# An antibody Fv against a helix of a cupin domain protein

The surface we are looking at is mostly helix, with methionines, a valine and a proline lying among charged side chains. It belongs to an (S)-ureidoglycine aminohydrolase cupin domain-containing protein from Gammaproteobacteria, and the binder covering it is an antibody Fv. Every structure and outcome here is a computed prediction, and none comes from an experiment.

Target sequence: MNDQGILLERNPSPMKLEVMGVENWGIWKKEKSTFPWTYNQQETCYITRGRFIVTPEGGEPMEFRRGDLITFPEGMKCTWEIIEDVEKYYDFQ

Starting Fv: VH: QVQLVQSGAEVKKPGASVKVSCKAFGYTFTNYFMHWVRQAPGQGLEWVGWIQLNRGKTNYAQKFQGRVTMTRDTSISTAYMELSRLRSDDTAVYYCARHSYDIPAFDIWGQGTMVTVSS VL: DIQMTQSPSSVSASVGDRVTIACRASESVTDGLNWYQQRPGKAPQLLIYAASNLQSGVPSRFSGSGSGTDFTLTINSLQPEDFATYYCQQVYKSPVTFGGGTKLEIK

The two are predicted to dock like this:
């Protein structure tokens, strides 16, 4: 967990992804772009393709990529920078 | 105190079904998932399957597919395993064991339930 | 399915001895390898998780090492309560699989 409450696990085991039910989560795709985002609820996501940077408001940029399991905290305002087209599974809390 | 308490020993005839319960104490039940593992007399450990306790998703070992059903009742913090069409080689001690996302292991086990299948 | 091969299947040793038990996975499990102790008539108990992490309450004479496919449980200075059966287990992916066990007997 970083200073902004982001949890990151790189390359979680197939067992963990299976138990979490990741294959039943929503699917999101986004091409190379930059946009602001506000997390109105906690989001857990698993990145299947691409690379991007999330910069929390008042915080430091953090890079994510294929194989990352990420939890973004409710209430976080940030900027997304998609460097390589992203595909992810996601689930809201 | 954190513990898992299982239902008592069962004696069954071939062709019957058995349902074993596993009640959790001292922790938040739905923050974990539950495995079932069996051990025939004098033998090693054999995984039966798991159940995700918050959503009810299951995964069963191939040899039990079609004969095992795992369920839970979150209101009483209890997991269940039902095994049908019993045969003599299902005679074993059946264990429940919890598995957390943080410690990737079975850190708490039930005491075991002996199921004896004999004619 | 990932097969777990334990060796030896049994070992005879004396109090105070150092014992090493091996576990080999048929394919990489990264560090998703655990060790359990089972005393006669009791449920298994977790000793080591994620290849090398000592579970709370487990004596420091137990240690685990390895990654990928080859893993080792070491017991330094055996005590009378250590005579039990030991199992390795992978939790890298379903189905969860165990080694065949190593019975540690008093010499």
């Amino acid at each position: 967990m970083n200073d902004q409450g982001i949890l990151l696990e790189r390359n979680p085991s197939p067992m963990k992804l299976e138990v979490m039910g990741v294959e039943n989560w929503g699917i999101w795709k986004k091409e190379k772009s930059t946009f602001p985002w506000t997390y109105n609820q906690q989001e857990t996501c698993y990145i299947t393709r691409g690379r991007f940077i999330v910069t929390p408001e008042g915080g430091e940029p953090m890079e994510f990529r294929r194989g990352d399991l990420i939890t973004f905290p409710e209430g976080m305002k940030c900027t997304w920078e998609i460097i390589e087209d992203v595909e992810k599974y996601y689930d809201f809390q | 105190q954190v513990q898992l308490v299982q239902s008592g020993a069962e004696v069954k005839k071939p062709g019957a079904s058995v349902k074993v319960s596993c009640k959790a104490f001292g922790y938040t039940f739905t923050n974990y998932f539950m495995h079932w593992v069996r051990q025939a007399p004098g033998q090693g450990l054999e995984w039966v399957g798991w159940i995700q306790l918050n959503r009810g998703k299951t995964n069963y070992a191939q040899k039990f597919q079609g004969r095992v059903t795992m369920t839970r009742d979150t209101s009483i913090s209890t997991a269940y395993m039902e095994l049908s069409r019993l045969r003599s080689d299902d005679t074993a001690v059946y264990y429940c064991a919890r598995h957390s996302y943080d410690i990737p292991a079975f850190d708490i086990w039930g005491q075991g339930t002996m199921v004896t299948v004999s004619s | 399915d990932i097969q777990m091969t334990q060796s030896p299947s049994s070992v005879s040793a004396s109090v105070g001895d150092r014992v090493t038990i091996a576990c080999r996975a048929s394919e990489s499990v990264t560090d998703g390898l655990n060790w359990y102790q089972q005393r006669p008539g009791k449920a298994p108990q977790l000793l080591i998780y994620a290849a090398s992490n000592l579970q709370s309450g487990v004596p420091s004479r137990f240690s685990g090492s390895g990654s990928g496919t080859d893993f080792t449980l070491t017991i330094n200075s055996l005590q009378p309560e250590d005579f039990a059966t030991y199992y390795c287990q992978q939790v890298y992916k379903s189905p969860v699989t165990f080694g065949g066990g190593t019975k540690l007997e008093i010499k």

Numbering runs sequentially along each chain, with no antibody scheme, and residues marked heavy or light are the binder's.

At the start, heavy Phe33, Trp50 and Tyr101 gather around target Val19, whose backbone hydrogen-bonds to heavy Gln52. Heavy Asn59 and light Ser94 hydrogen-bond to target Glu18, and light Tyr92 lies against target Ser13 and Pro14. Each trial modifies the best design so far, which we call the reference, and is compared with it.

## Around target Glu18 and Glu23

We begin with light Ser94Asn, which the calculation neither favors nor disfavors. Asparagine keeps the hydrogen bond to target Glu18 and adds packing against target Met15. Either small polar side chain seems able to serve the glutamate, and serine stays.

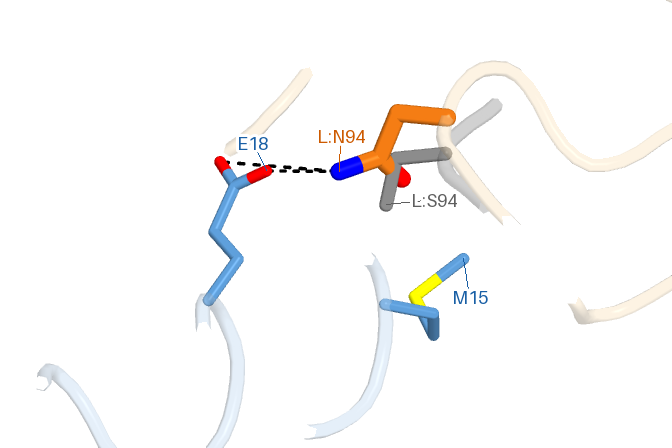
Light Ser94Asn, with the old side chain in gray, the new one in orange, and target Met15 and Glu18 in blue. The close-ups each come from a single predicted structure, whose polar contacts are dashed; a bond that most other predictions lack is treated as absent in the text.

Trial 2, heavy Lys57Tyr + light Gly32Asp, is more likely to bind, by the model, and becomes the reference. The lysine's salt bridge to target Glu23 and hydrogen bond to the target Glu18 backbone give way to a ring resting on target Gly21 and Asn24. Glycine leaves the backbone exposed, which may suit a flat ring. Light Asp32 only grazes target Ser13, while light Ser94 gains a bond from its own backbone to target Glu18. We cannot divide the credit between the substitutions.

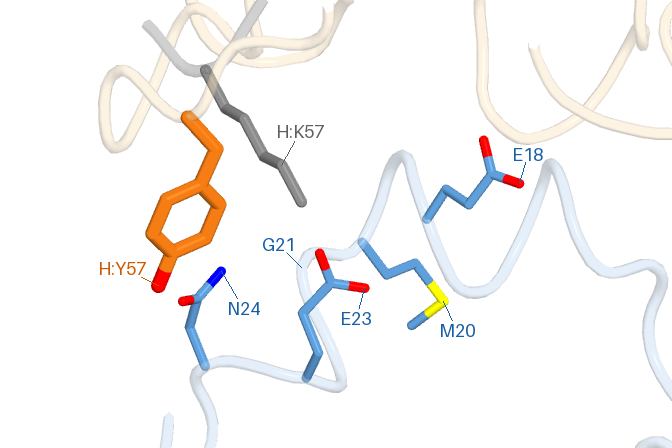
Heavy Lys57Tyr beside target Glu18, Met20, Gly21, Glu23 and Asn24.

## The aromatic residues along the helix

Next comes heavy Trp50Tyr + light Tyr92Ser, strongly disfavored by the calculation. In the reference, the tryptophan covers target Glu18 and Val19, and the tyrosine covers target Ser13 and Pro14 while bonding backbone to backbone with target Met15. Smaller side chains plausibly cover less, but the variant has no reliable placement in which to check that.

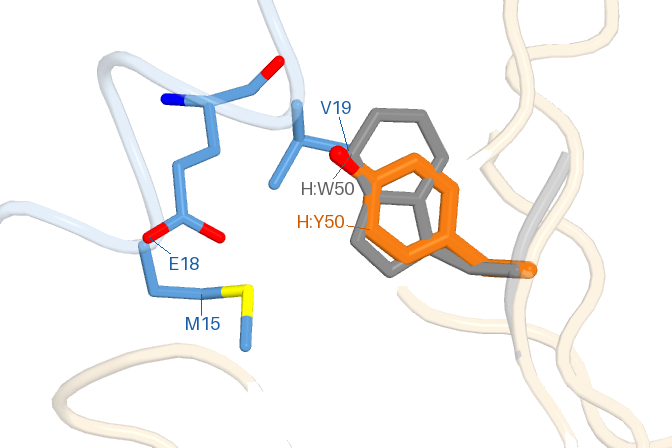
Heavy Trp50Tyr laid onto the reference pose, with target Met15, Glu18 and Val19.

In trial 4, heavy Tyr101Ser + light Tyr92Gly is far less likely to bind, by the model. This removes the ring on target Met20 together with the ring on target Ser13 and Pro14. Glycine may also loosen the light-chain loop, though the model cannot settle on a bound structure.

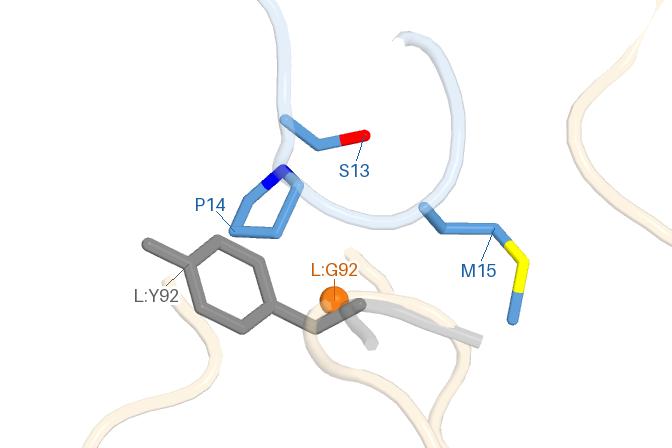
Light Tyr92Gly laid onto the reference pose, with target Ser13, Pro14 and Met15.

Now take heavy Tyr101Phe alone, which the calculation favors. The ring trades its contact with target Met20 for packing on target Met15, Lys16 and Val19, while heavy Tyr57 loses target Asn24. Without the hydroxyl, the ring presumably sits more comfortably among these hydrophobic groups, including the lysine's carbon stem, at least with its present neighbors. We carry the phenylalanine forward.

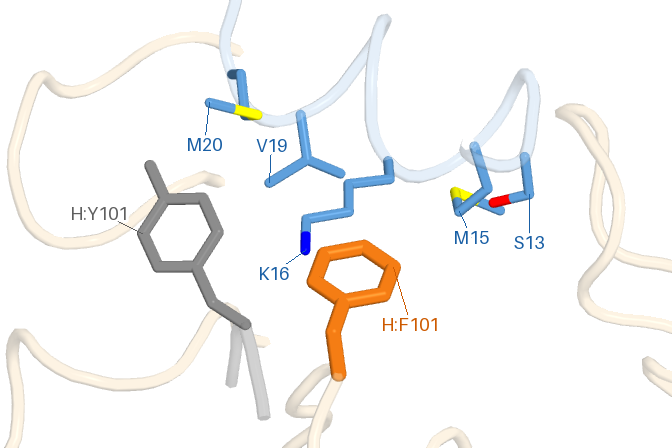
Heavy Tyr101Phe among target Ser13, Met15, Lys16, Val19 and Met20.

With heavy Tyr57Gln + heavy Phe101Glu, the model finds binding much less likely. The glutamine hydrogen-bonds to target Glu23 but gives up the tyrosine's packing on target Met20 and Gly21. The glutamate reaches target Met20 in place of the patch the phenylalanine covers, and light Ser94 loses its backbone bond. A charge against hydrophobic surface is a likely cost, although both substitutions may contribute.

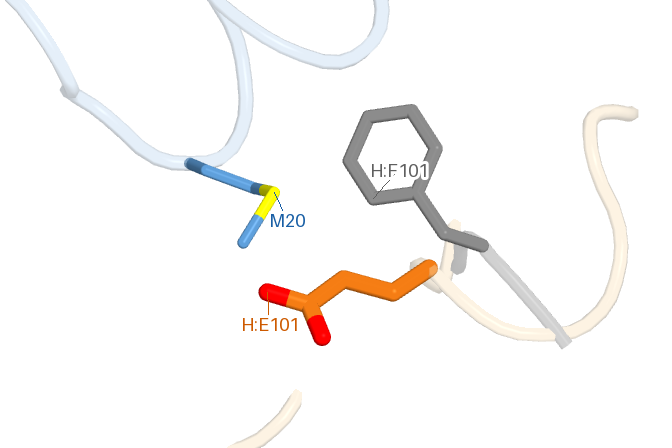
Heavy Phe101Glu near target Met20, with the old binder laid onto the new pose.

Trial 7 combines heavy Arg55Lys + heavy Phe101Ile + light Ser94Asp, and the calculation strongly disfavors it. No dependable pose emerges, so we reason from the reference. The substitutions alter the salt-bridge partner of target Asp91, remove the ring on target Met15, Lys16 and Val19, and put an acid beside target Glu18. Repulsion between those acids is one possible explanation.

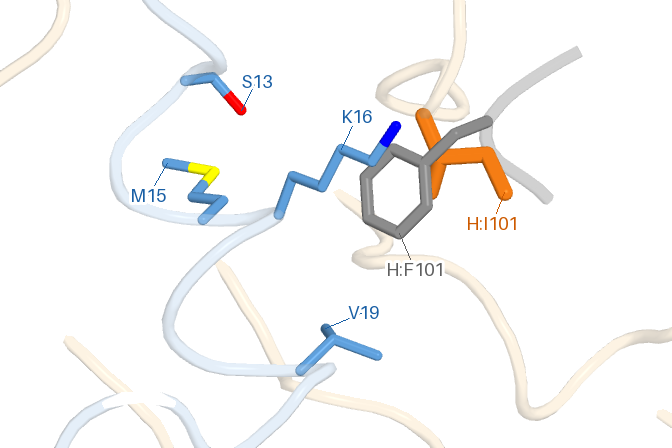
Heavy Phe101Ile with target Ser13, Met15, Lys16 and Val19.

What about light Tyr92Arg + light Ser94Arg? By the model, this pair is far less likely to bind, and its placement is again uncertain. Arginine could in principle pair with target Glu18, but it may be too long for the spot where serine bonds through both side chain and backbone. The ring on target Pro14 is gone as well.

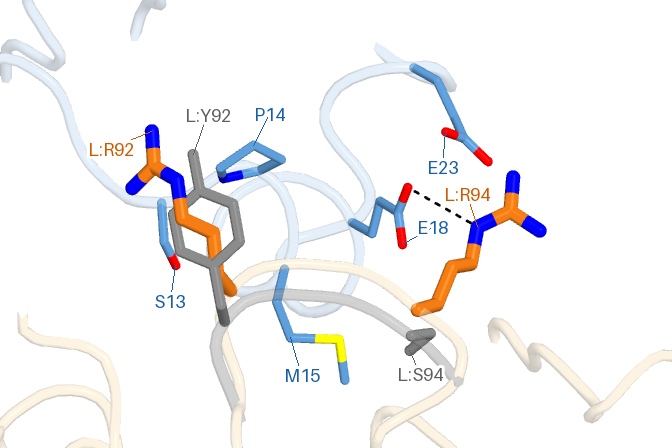
Light Tyr92Arg + light Ser94Arg with target Ser13, Pro14, Met15, Glu18 and Glu23.

## Around target Val19 and Met15

Heavy Phe33Val, our ninth trial, is about as likely to bind as the reference, by the model. Valine keeps target Val19 but does not reach target Met15. Heavy His99 picks up that methionine, and heavy Phe101 shifts from target Met15 and Lys16 to Met20. The gains and losses appear to balance, and the reference stands.

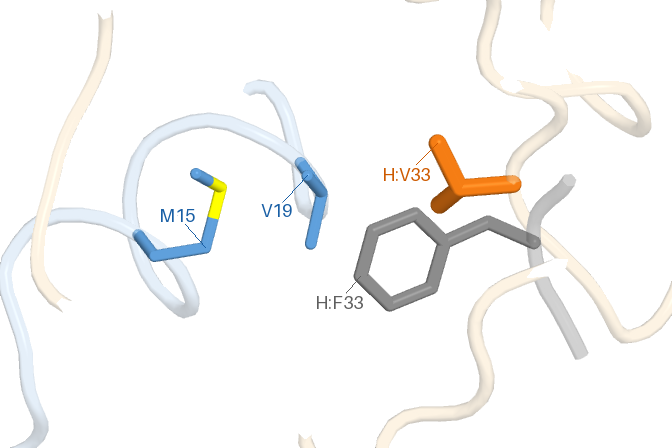
Heavy Phe33Val beside target Met15 and Val19.

The calculation is similarly indifferent to heavy Gln52Asn. Where glutamine rests against target Val19, the shorter amide hydrogen-bonds to that residue's backbone, and heavy His99 again takes over target Met15 from heavy Phe101. Either amide seems acceptable, and we keep glutamine.

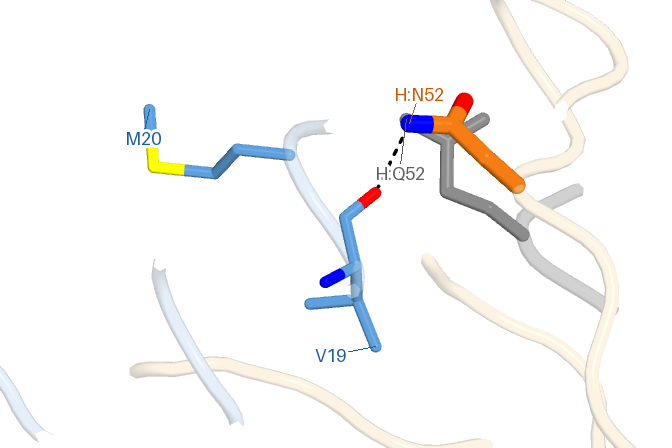
Heavy Gln52Asn beside target Val19 and Met20.

Trial 11, heavy Trp50Val + heavy Phe101Glu, is heavily disfavored by the calculation. Valine still meets target Val19 but loses target Glu18. The glutamate bonds through its backbone to target Lys16 and retains none of the ring's packing, while light Ser94 loses its backbone bond. New contacts nearby apparently cannot make up for the missing aromatic surface.

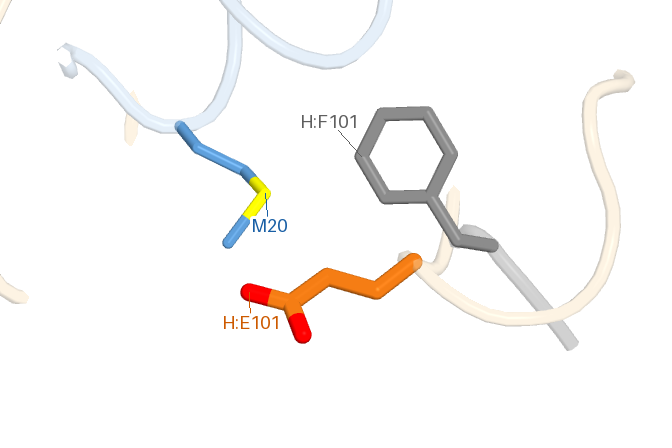
Heavy Phe101Glu and target Met20, with the old binder superimposed on the new pose.

Light Val91Thr makes binding less likely, by the model. The two side chains are similar in shape, and each only brushes target Met15. A hydroxyl may be unwelcome beside that methionine, which also loses its contact with heavy Phe101. But the same contact disappears harmlessly in trials 9 and 10, so the contacts do not really explain this result.

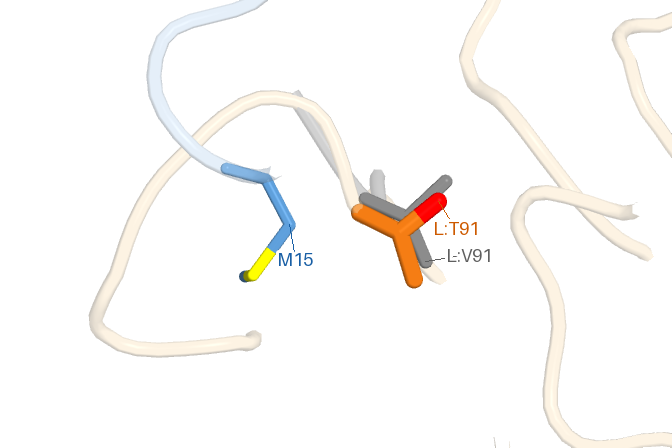
Light Val91Thr next to target Met15.

For heavy Arg55Asn + light Tyr92Val, the calculation is strongly unfavorable and yields no trustworthy pose. Neutral asparagine cannot keep the salt bridge to target Asp91, and valine offers target Pro14 no ring. Every replacement of light Tyr92 so far has fared badly, though always alongside another substitution.

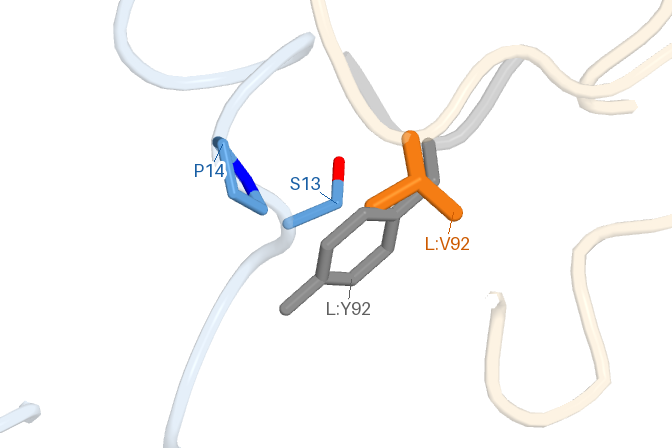
Light Tyr92Val laid onto the reference pose, with target Ser13 and Pro14.

Trial 14 is heavy Phe33Val + heavy Phe101Tyr + light Thr30Ala. The calculation favors it, and all three enter the reference. The valine touches target Val19, and the tyrosine covers target Val19 and Met20, leaving Met15 and Lys16. Heavy Gln52 now hydrogen-bonds to the backbone of target Val19 and Met20, and heavy Tyr57 regains target Asn24. Light position 30 has no steady contact before or after.

Notice that heavy Val33 alone is neutral, and that phenylalanine beats tyrosine in trial 5. The preferred ring may depend on the size of its neighbor, although an indirect effect of light Ala30 is also possible.

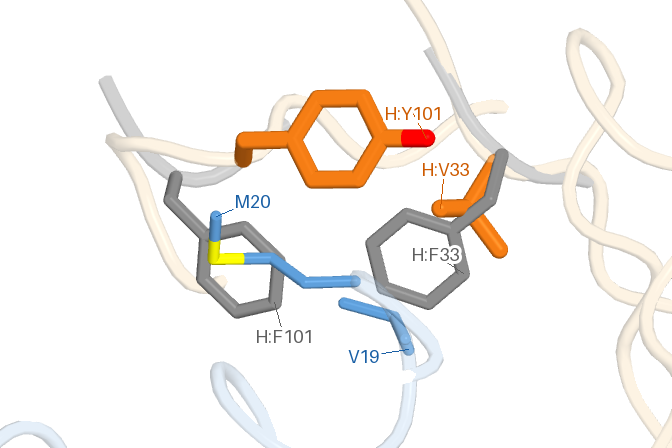
Heavy Phe101Tyr + heavy Phe33Val at target Val19 and Met20, with the old binder laid onto the new pose.

## The flanking loops, light CDR3 and heavy CDR2

Heavy Tyr101Phe + light Ser94Pro is much less likely to bind, by the model. The ring keeps target Val19 and Met20, though heavy Gln52 loses its bond to the latter. Proline lies against target Met15 and Glu18, but it has neither a hydroxyl nor a backbone NH, and the serine's hydrogen bonds to the glutamate vanish. That makes proline the likelier cause, without isolating it.

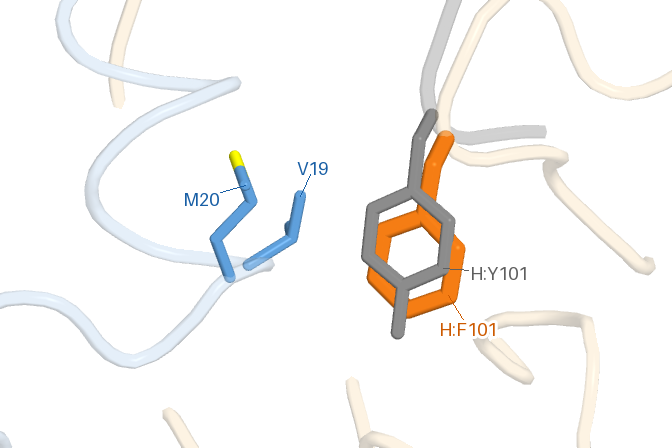
Heavy Tyr101Phe against target Val19 and Met20.

In trial 16, heavy Gln52Leu + heavy Arg55Tyr + heavy Tyr57Leu is disfavored by the calculation. Heavy Leu52 touches target Val19 but cannot reproduce the amide's bonds to the backbone. Heavy Tyr55 rests on target Gly21, giving up the arginine's salt bridge to target Asp91 and its bond to the target Phe92 backbone. Heavy Leu57 only skims target Glu23 and Asn24. Packing seems a poor exchange for this loop's polar links.

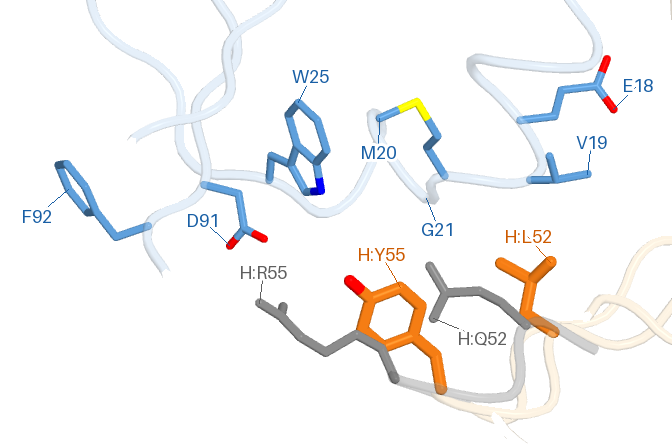
Heavy Gln52Leu + heavy Arg55Tyr with target residues including Val19, Met20, Gly21, Asp91 and Phe92.

Light Ser94Tyr, on its own, is far less likely to bind, by the model. The tyrosine makes only glancing contact with target Met15 and Glu18, and the hydrogen bonds to the glutamate are lost. Its hydroxyl is probably carried too far from the backbone to stand in for serine's. Here we can assign a large penalty to this position alone.

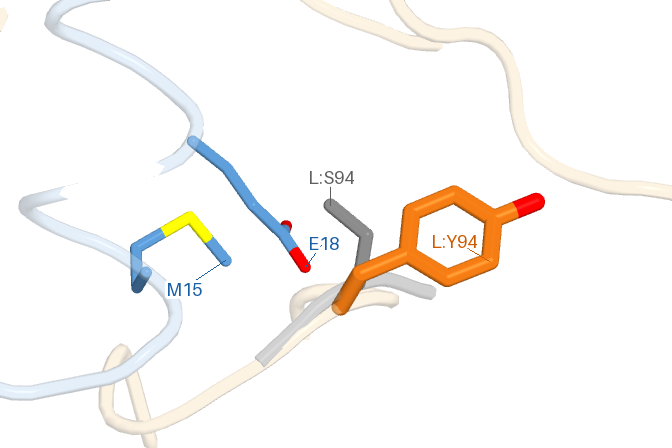
Light Ser94Tyr beside target Met15 and Glu18.

The calculation also strongly disfavors heavy Tyr57Asn + light Ser94Thr. Asparagine scarcely reaches target Asn24 and leaves target Gly21. Threonine keeps a side-chain hydrogen bond to target Glu18, but the backbone bond goes, perhaps because the added methyl shifts the loop. Either loss could matter.

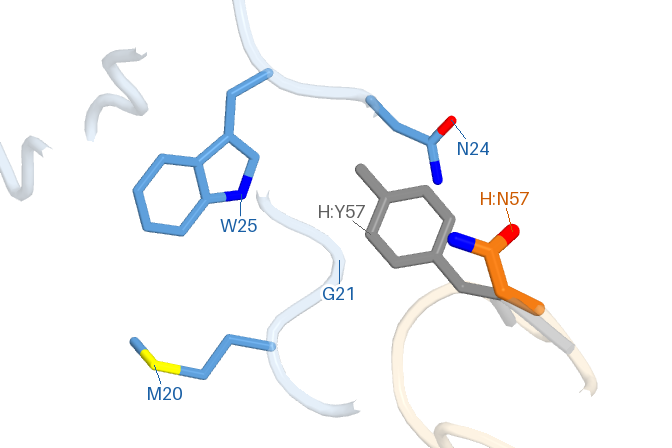
Heavy Tyr57Asn with target Met20, Gly21, Asn24 and Trp25.

## The interface as a whole

The best design overall comes from trial 14, and by the model it is far more likely to bind than the starting Fv. It differs from that Fv by heavy Phe33Val + heavy Lys57Tyr + light Thr30Ala + light Gly32Asp, and its interface is predicted with confidence.

Final Fv: VH: QVQLVQSGAEVKKPGASVKVSCKAFGYTFTNYVMHWVRQAPGQGLEWVGWIQLNRGYTNYAQKFQGRVTMTRDTSISTAYMELSRLRSDDTAVYYCARHSYDIPAFDIWGQGTMVTVSS VL: DIQMTQSPSSVSASVGDRVTIACRASESVADDLNWYQQRPGKAPQLLIYAASNLQSGVPSRFSGSGSGTDFTLTINSLQPEDFATYYCQQVYKSPVTFGGGTKLEIK

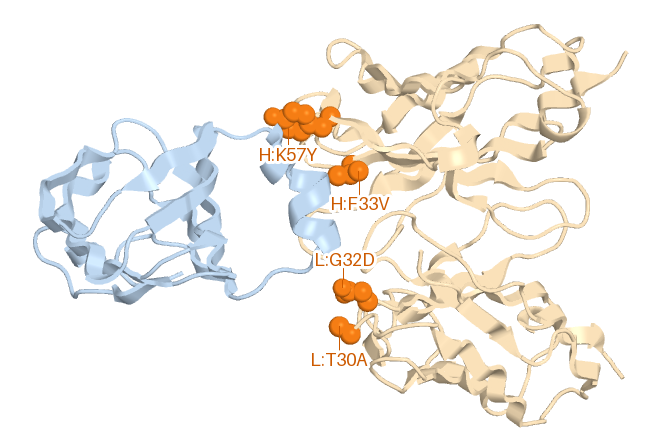
The final complex, with the target in pale blue, the binder in pale orange, and side chains that differ from the start as orange spheres.

So what does this target want? The predictions favor a hydrophobic, largely aromatic cover over target Met15, Val19 and Met20, supplied by heavy Val33, Trp50, His99 and Tyr101. Heavy position 33 accepts valine or phenylalanine, and heavy position 101 takes tyrosine or phenylalanine, apparently according to its surroundings. Rings are also favored at the edges, with light Tyr92 on target Pro14 and heavy Tyr57 on target Gly21 and Asn24, though that evidence comes from combined substitutions.

Around this cover, the predictions favor well-placed polar groups. The clearest is a small hydrogen-bond donor at light position 94, where serine engages target Glu18 through side chain and backbone, and asparagine is tolerated in the starting design. An amide at heavy position 52 meets the helix backbone, while heavy Arg55 and Asp102 pair with target Asp91 and Lys16, respectively.

By the model, the things to avoid are a bulky ring at light position 94 and a polar threonine at light position 91. The combined trials also warn against proline or charge at light position 94, an acid at heavy position 101, and stripping the aromatic side chains that lie along the helix.